Charge and Packing at a Helical Face: Substitutions in a Nanobody against a DUF3168 Domain

The target is a DUF3168 domain-containing protein from Lachnospiraceae, and the binder is a nanobody of 119 residues. Every structure and every statement about binding below is the output of computation, with no laboratory measurement behind it.

Target sequence: MAGFNWNQFYTLFKAKMGDSCTVGRYTIPKLPTYPYCDIALLDNSGGNYDLQGHESSLTPLITITVYDNNYGDARCYEVSMKAKELMLSYGFQCRTGPVKIDNTDPAVARWVARYQRIFGSGDELRKLR

Starting binder sequence: QVQLVESGGGLVQAGGTLKLSCAASGSISSLDYMAWYRQAPGKQRELVASIFKSGKISYADSVKGRFTISKDNAENTLYLRMNSLKPEDTAVYYCKASLFRGGKYYAYWGQGTQVTVSS

Modelled complex:
């Protein structure tokens, strides 16, 4: 089984983002503290298989969405780029964004990016600093 | 590394005009984002105006219609033209530049220029 642990990853990511934003997952609060960074695991499908049919790799797909209640995009940009730097340091590739997505509430800016990495057997998150 | 130096601040009467400049030590055409911030005594630093590489411009509500941000890539300089100045515009004005390159996020700040608007 490949060594990606979503809960461990979330804890490391949240700690590393520090004071740049509030970090959460699953559901944005009704009254969030802005800027707010949502990180979600959309998919963690298996990749290559050994001759016994066991999965030899995992490919987590992670979406990072940054919200801010200032009509300007400056803090969304900064938080999104700090998050990108961190995700790349963890060996993820940036698949899309960071890019602004229109929001039905024009008072809230929303920026989205998606990241993916292949985790084989023996890969560990503990080297991520 | 980019160094930023602001100039053009000073004392002006209410209703007056100033033009701030921010000279960069290197090319600004590759920067993702440049902006003007300001900090009044006893207040937190606040965004005044921003310009992205794409050309998208944003202004704080308090300055919209009075201030104009622009840049000159050939001169590697960011500008802020401030019209109809009010005493509430009194602050130290800072230039900021940012880019993402080689997997790293970089942000640079100038040292600031004082703007004082008298009644």
């Amino acid at each position: 089984m490949a060594g990606f642990n979503w809960n461990q990853f979330y804890t490391l990511f949240k700690a590393k983002m520090g004071d740049s934003c509030t970090v959460g997952r699953y559901t944005i609060p009704k009254l969030p503290t802005y800027p707010y960074c949502d990180i979600a695991l959309l998919d963690n499908s298996g990749g290559n298989y050994d001759l016994q049919g066991h999965e030899s790799s995992l490919t987590p797909l992670i979406t990072i969405t940054v919200y801010d209640n200032n009509y300007g995009d400056a803090r969304c940009y900064e938080v999104s780029m700090k998050a990108k730097e961190l995700m790349l340091s963890y060996g993820f590739q940036c698949r899309t964004g960071p890019v602004k997505i229109d929001n039905t509430d024009p008072a809230v800016a929303r920026w989205v990016a998606r990241y993916q990495r292949i985790f084989g057997s023996g890969d560990e998150l503990r080297k991520l600093r | 590394q980019v160094q930023l130096v602001e100039s053009g601040g000073g004392l002006v009467q209410a209703g007056g005009t100033l033009k701030l400049s921010c000279a960069a030590s290197g090319s600004i055409s590759s920067l993702d984002y440049m902006a003007w911030y300001r900090q009044a005594p006893g207040k937190q630093r606040e965004l005044v105006a921003s310009i992205f590489k794409s050309g998208k411009i944003s202004y704080a509500d308090s300055v919209k219609g009075r201030f104009t941000i622009s840049k000159d890539n050939a001169e590697n300089t960011l500008y802020l033209r401030m019209n109809s100045l009010k005493p509430e515009d009194t602050a130290v004005y800072y230039c900021k530049a940012s880019l993402f390159r080689g997997g790293k996020y970089y942000a640079y700040w100038g040292q600031g220029t004082q703007v004082t608007v008298s009644s």

Residues of both proteins are numbered sequentially along the chains shown. The site lies mostly on helical segments of the target, and its chemical problem is one of mixture. Nonpolar and aromatic side chains (A74, Y77, M81, L88) are interleaved with acids (D73, E78, E85) and bases (R75, K82, K84), while W111 and K100 lie nearby. A binder must therefore cover greasy patches without stranding charges.

In the starting model, the binder meets this surface with all three of its variable loops, the CDRs. In CDR1, D32 hydrogen-bonds to target Y77 and Y33 packs on A74 and Y77. In CDR2, F52 packs on D73 and Y77, and K56 forms a salt bridge with D73. In CDR3, K96 pairs with E78, F100 covers M81, K84, E85 and L88, and Y105 lies over Y77, E78, M81 and K82. Each trial below alters the parent sequence, meaning the best design so far.

1. After K104R + Y105I, the binder is predicted to show a large loss in affinity relative to the parent sequence, which stays unchanged. Both positions are in CDR3. In the parent, K104 packs on target E85, while Y105 packs on Y77, E78, M81 and K82 and hydrogen-bonds to E85 through its backbone. The model gives the double variant no reliable placement, so its new contacts are unknown. K104R keeps the positive charge, whereas Y105I removes both an aromatic ring and a hydroxyl; that second change may matter more, but the pair cannot be separated here.

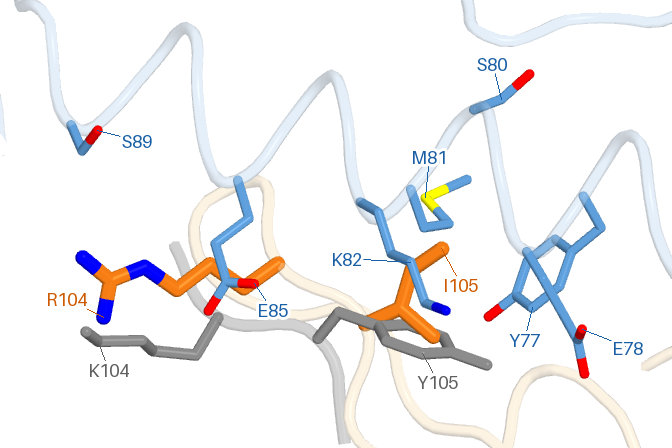
Close-up of K104R + Y105I laid onto the earlier design's pose, with the old side chains gray, the new ones orange and target residues Y77, E78, S80, M81, K82, E85 and S89 blue. In every panel, a dashed line is a polar contact in that particular model; some don't hold up in repeat predictions, and the text doesn't count them.

2. From what the model says, K56N + F100Y likely diminishes binding, and by a large margin; the parent sequence is kept. K56, in CDR2, forms a salt bridge with target D73, although it also sits near the like charge of K100. F100, in CDR3, packs on M81, K84, E85 and L88. No trustworthy pose emerges for the variant. Asparagine is neutral and cannot replace the salt bridge, which offers one plausible reason, but F100Y also places a hydroxyl on a ring that packs against nonpolar side chains. The share of each substitution remains open.

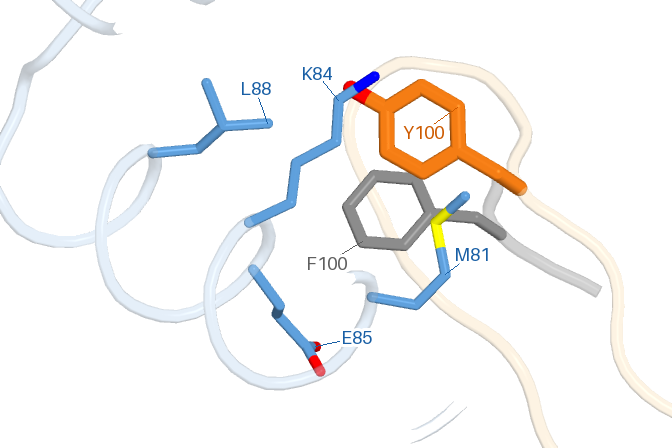
Close-up of F100Y, with target residues M81, K84, E85 and L88 drawn.

3. In a quick pass on D32N + F100T, the pair seems, by prediction, to hurt binding severely, and neither substitution is carried forward. D32, in CDR1, hydrogen-bonds to target Y77 and packs against it. F100 supplies the aromatic contact with M81, K84, E85 and L88. The variant's pose is too uncertain to show what replaces these contacts. Threonine is much smaller than phenylalanine and has no ring, so lost coverage of M81 and L88 is a reasonable inference. D32N changes at the same time, however, and may contribute.

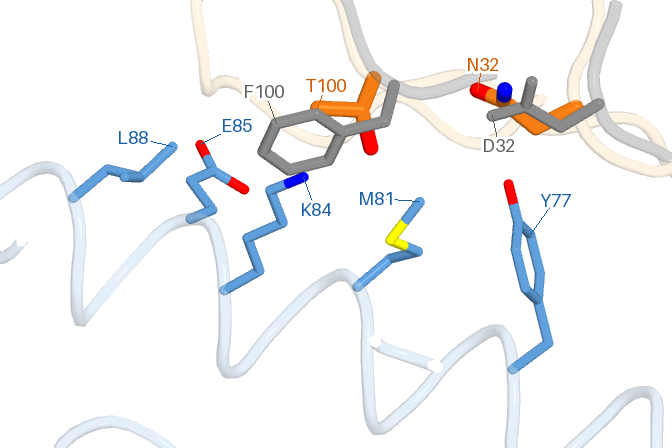
Close-up of D32N + F100T, with target residues Y77, M81, K84, E85 and L88 drawn.

4. The variant D32N + K56N earns a predicted verdict of destabilizing for binding, a plain loss, and the parent sequence stands. Here the model does resolve the contacts. N32 still packs on target Y77 but no longer hydrogen-bonds to it, and N56 has no lasting partner where K56 had paired with D73. The disturbance reaches CDR3 as well: Y105 loses its packing on E78 and its backbone hydrogen bond to E85. Both substitutions remove a charge, and the loss of the salt bridge to D73 is a likely part of the cost, though the two effects are not isolated.

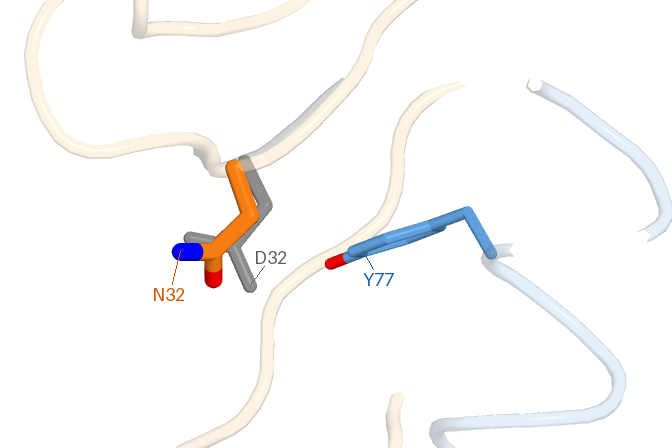
Close-up of D32N, with target residue Y77 drawn.

5. After S98A + R101S, the binder is expected to show a gain in affinity over the parent sequence, so both substitutions are carried forward. Both lie in CDR3. Residue 98 grazes target Y77 as serine and does the same as alanine; residue 101 has no stable target contact as either arginine or serine. The direct contacts of these two residues therefore do not explain the gain. Nor can it be assigned to one substitution, since they arrive together. What the trial does show is that the positive charge of R101 is dispensable in the model.

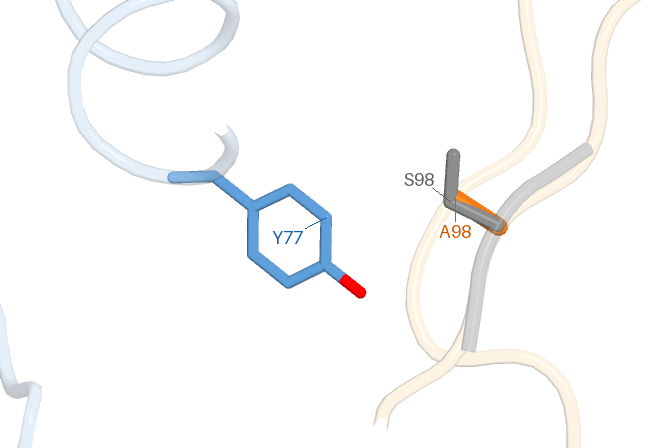
Close-up of S98A, with target residue Y77 drawn.

6. From what the model says, Y105F likely diminishes binding, again by a large margin, and Y105 is retained. In the current parent, this CDR3 tyrosine packs on target Y77, M81 and K82, and its backbone hydrogen-bonds to E85. Phenylalanine preserves the ring and removes only the hydroxyl, yet the model no longer finds a dependable pose. The inference is that the hydroxyl matters, but the listed contacts show no hydrogen bond from the side chain and so do not explain why.

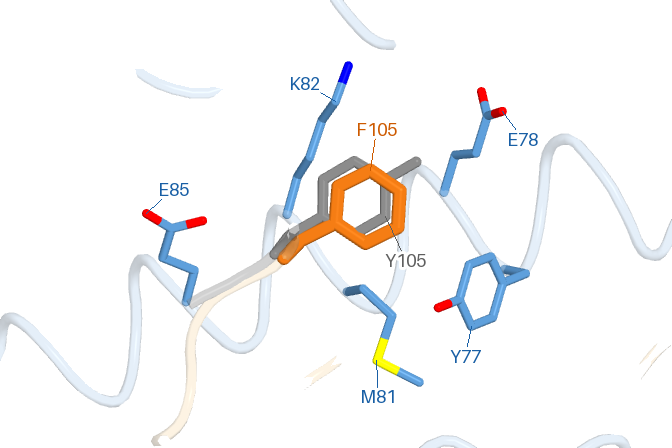
Close-up of Y105F laid onto the earlier design's pose, with target residues Y77, E78, M81, K82 and E85 drawn.

7. A quick pass on L99M suggests a substitution that is binding-neutral by prediction, and the parent sequence keeps L99. This CDR3 residue has only marginal contact with target Y77, and methionine has the same. Leucine and methionine are both nonpolar and similar in size, so little change at the edge of the interface is a natural reading.

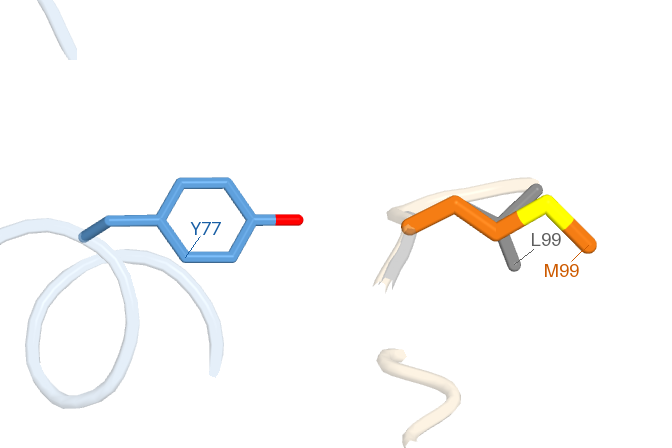
Close-up of L99M, with target residue Y77 drawn.

8. The variant Y105I has a predicted verdict of strongly destabilizing for binding, and the parent sequence is unchanged. Tested now without K104R, the substitution again removes the CDR3 tyrosine that packs on target Y77, M81 and K82, and again no convincing pose is found. Isoleucine is nonpolar but offers neither the ring nor the hydroxyl of tyrosine. Y105I is therefore sufficient by itself for a large predicted loss, although the size of any contribution from K104R in the earlier pair is still unknown.

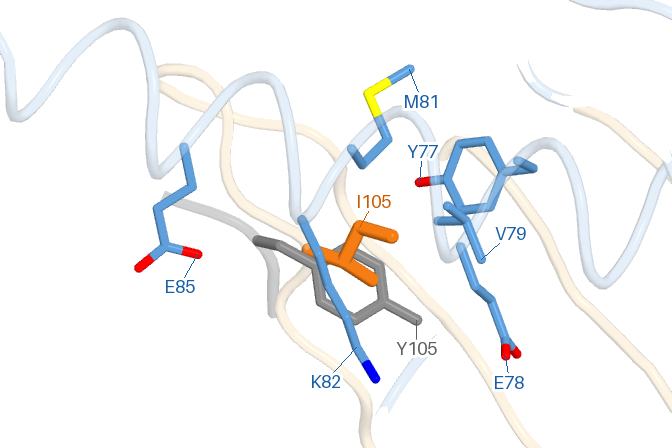
Close-up of Y105I laid onto the earlier design's pose, with target residues Y77, E78, V79, M81, K82 and E85 drawn.

9. After F100S, the binder is predicted to show a large loss in affinity relative to the parent sequence, and F100 stays. The phenylalanine covers target M81, K84, E85 and L88 from CDR3. With serine in its place, the model cannot settle the complex. Serine is small and polar, so it cannot supply the same nonpolar coverage; this is the likely reason, and here no second substitution clouds it.

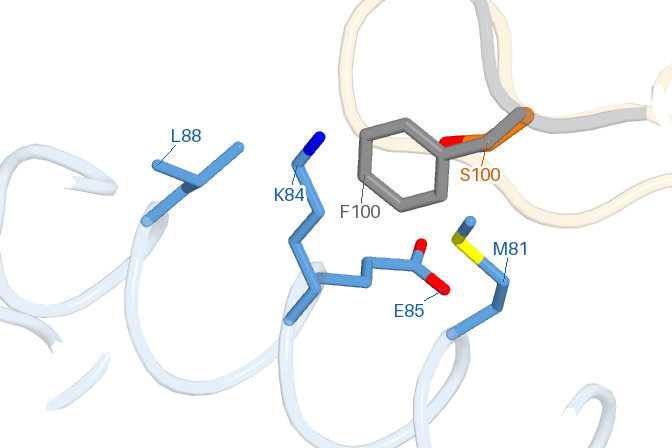
Close-up of F100S, with target residues M81, K84, E85 and L88 drawn.

10. From what the model says, F100W likely diminishes binding by a large margin, and the parent sequence is kept. The pose is resolved this time, and W100 still packs on target M81, K84, E85 and L88, just as F100 does. What disappears is the backbone hydrogen bond from Y105 to E85. Tryptophan is bulkier than phenylalanine, and the extra size may disturb the neighbouring part of CDR3. Keeping the same packing partners is evidently not enough in the model.

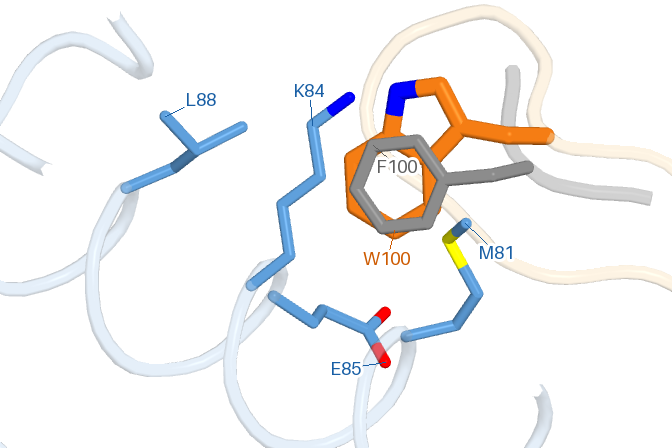
Close-up of F100W, with target residues M81, K84, E85 and L88 drawn.

11. In a quick pass, Y59F seems binding-neutral by prediction, and Y59 remains in the parent sequence. This CDR2 residue has no lasting contact with the target, either as tyrosine or as phenylalanine. The substitution removes one hydroxyl, and with no target partner to lose, a negligible effect is what the contacts would suggest.

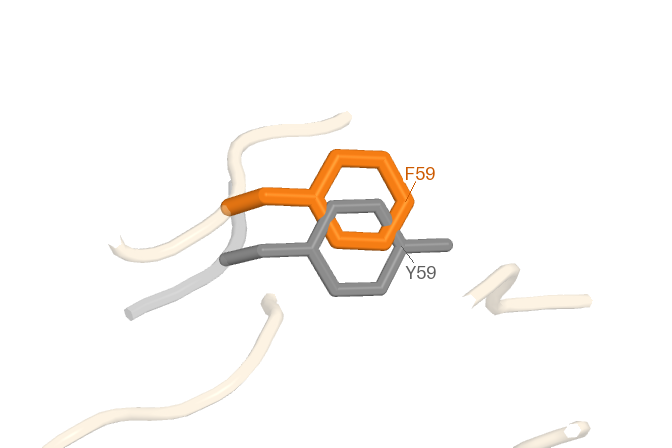
Close-up of Y59F, where no target residue is close enough to be drawn.

12. The variant D32L has a predicted verdict of strongly destabilizing for binding, and D32 is retained. In the parent, this CDR1 aspartate both hydrogen-bonds to target Y77 and packs on it. The model yields no dependable arrangement for L32. Leucine's side chain cannot form hydrogen bonds, so the loss of that polar link to Y77 is the simplest inference. A nonpolar side chain does not compensate here, even beside an aromatic residue.

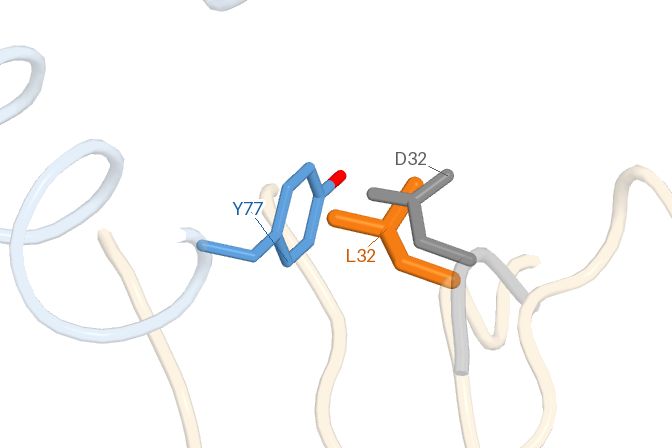
Close-up of D32L, with target residue Y77 drawn.

13. After K96E, the binder is expected to show a large loss in affinity relative to the parent sequence, which is unchanged. K96, in CDR3, forms a salt bridge with target E78. Glutamate reverses the charge and would set one acid against another, so repulsion in place of attraction is the likely cause. No firm pose is available to show where E96 would go.

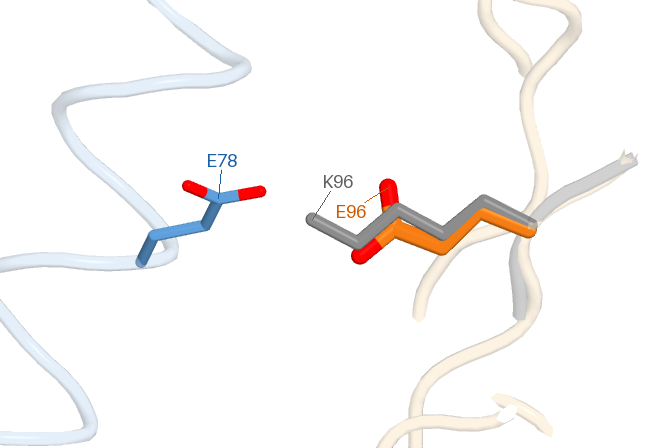
Close-up of K96E laid onto the earlier design's pose, with target residue E78 drawn.

14. From what the model says, F52Y likely diminishes binding, with a large predicted effect, and F52 is kept. In the current parent, this CDR2 phenylalanine packs on target D73, Y77 and W111. Tyrosine retains the ring and adds a hydroxyl, but the variant has no well-defined pose. The added polar group may fit poorly in this largely aromatic contact; the model does not show how.

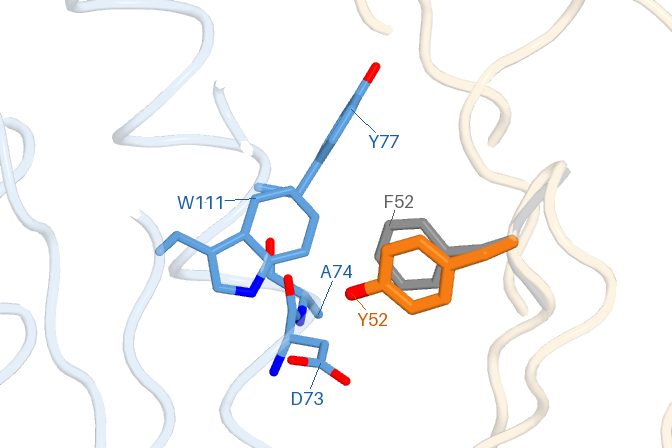
Close-up of F52Y laid onto the earlier design's pose, with target residues D73, A74, Y77 and W111 drawn.

15. A quick pass on F52D + G103M suggests that the pair hurts binding badly, by prediction, and the parent sequence stands. F52 packs on target D73, Y77 and W111, while G103, in CDR3, only grazes E85 and L88. The variant's contacts cannot be read with confidence. Aspartate removes the ring and brings a negative charge near D73, which is a probable source of the loss. G103M adds bulk at a formerly bare position, and its share is not isolated.

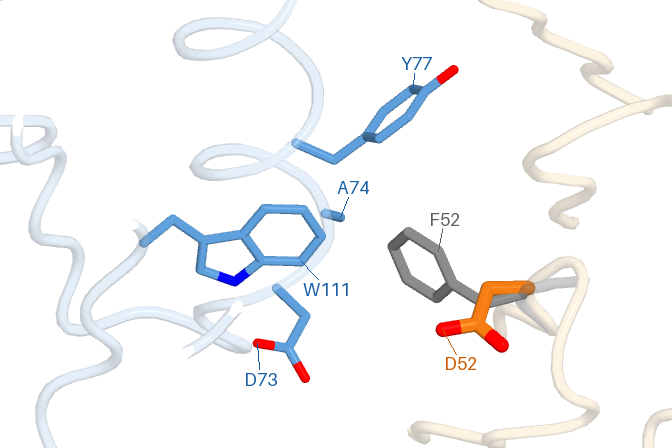
Close-up of F52D laid onto the earlier design's pose, with target residues D73, A74, Y77 and W111 drawn.

16. The variant Y33M has a predicted verdict of stabilizing for binding, a plain gain, and M33 is carried forward. In the parent, the CDR1 tyrosine packs on target A74 and Y77. Methionine keeps both contacts and adds packing on E78. Its side chain is nonpolar and flexible, which may help it follow this part of the helix. An aromatic ring is evidently not required at position 33 in the model.

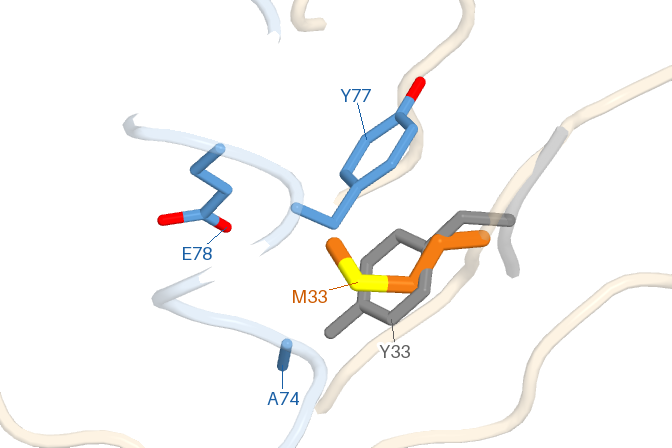
Close-up of Y33M, with target residues A74, Y77 and E78 drawn.

17. After M33K + Y59H, the binder is predicted to show a large loss in affinity relative to the parent sequence, and neither substitution is kept. M33 packs on target A74, Y77 and E78, while Y59 now makes slight contact with N70 and Y71. The model reaches no reliable pose for the pair. Lysine puts a charge where a nonpolar side chain had packed against A74 and Y77, a likely penalty even with E78 close by. Y59H may add to it, and the two are not separated.

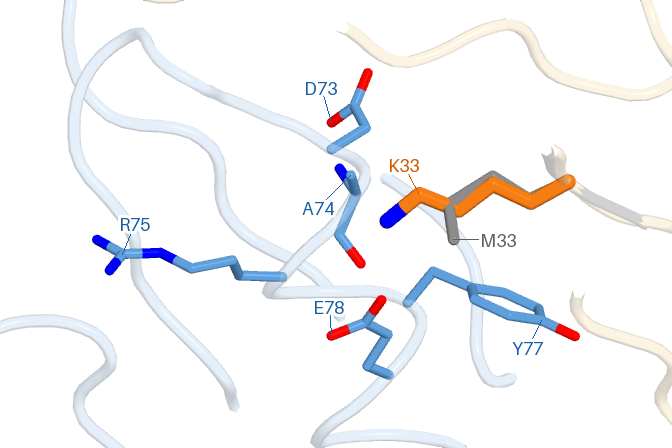
Close-up of M33K laid onto the earlier design's pose, with target residues D73, A74, R75, Y77 and E78 drawn.

The best design overall is thus the starting sequence with Y33M + S98A + R101S. It is predicted to bind far better than the start, and its modelled interface is confident.

Final binder sequence: QVQLVESGGGLVQAGGTLKLSCAASGSISSLDMMAWYRQAPGKQRELVASIFKSGKISYADSVKGRFTISKDNAENTLYLRMNSLKPEDTAVYYCKAALFSGGKYYAYWGQGTQVTVSS

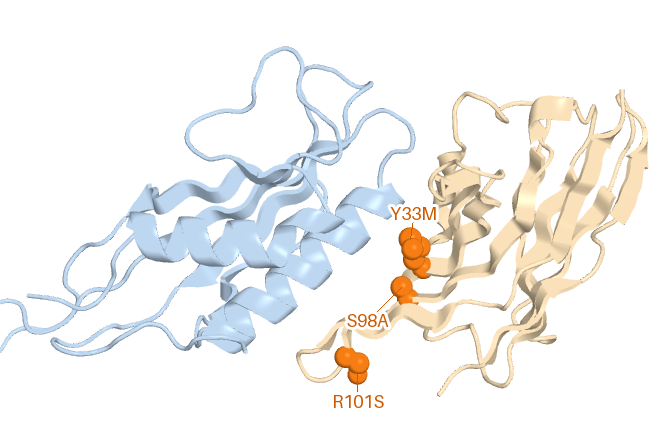
The whole final complex, with the target pale blue, the binder pale orange and the side chains that differ from the start shown as orange spheres.

What this target wants from a binder, as far as the predictions go, is nonpolar coverage fixed in place by a few well-matched polar contacts. At position 100 they favor phenylalanine over M81, K84, E85 and L88: serine is too small, tryptophan fails despite keeping the same packing, and threonine and tyrosine fail only in company with other substitutions. At position 52 they favor phenylalanine again, against D73, A74, Y77 and W111, and a single added hydroxyl is costly. Position 105 calls for tyrosine itself, since neither phenylalanine nor isoleucine replaces it.

The charged positions follow the target's acids. The predictions favor a lysine at 96 opposite E78 and disfavor an acid there. They also favor keeping K56 opposite D73, though its neutral replacement was tried only alongside other substitutions. At position 32, aspartate is preferred beside Y77; leucine is clearly disfavored, while the evidence against asparagine comes only from pairs.

Position 33 suits methionine, which packs on A74, Y77 and E78, and lysine looks unsuitable there, with some doubt because Y59H accompanied it. Positions 98 and 101 accept alanine and serine as a pair, for reasons the contacts leave open. Conservative changes at 99 and 59 matter little. The predictions therefore advise against shrinking or enlarging F100, adding polarity at F52, and placing an acid opposite E78, and they suggest that even a subtle change at a central contact can cost more than a change at the rim.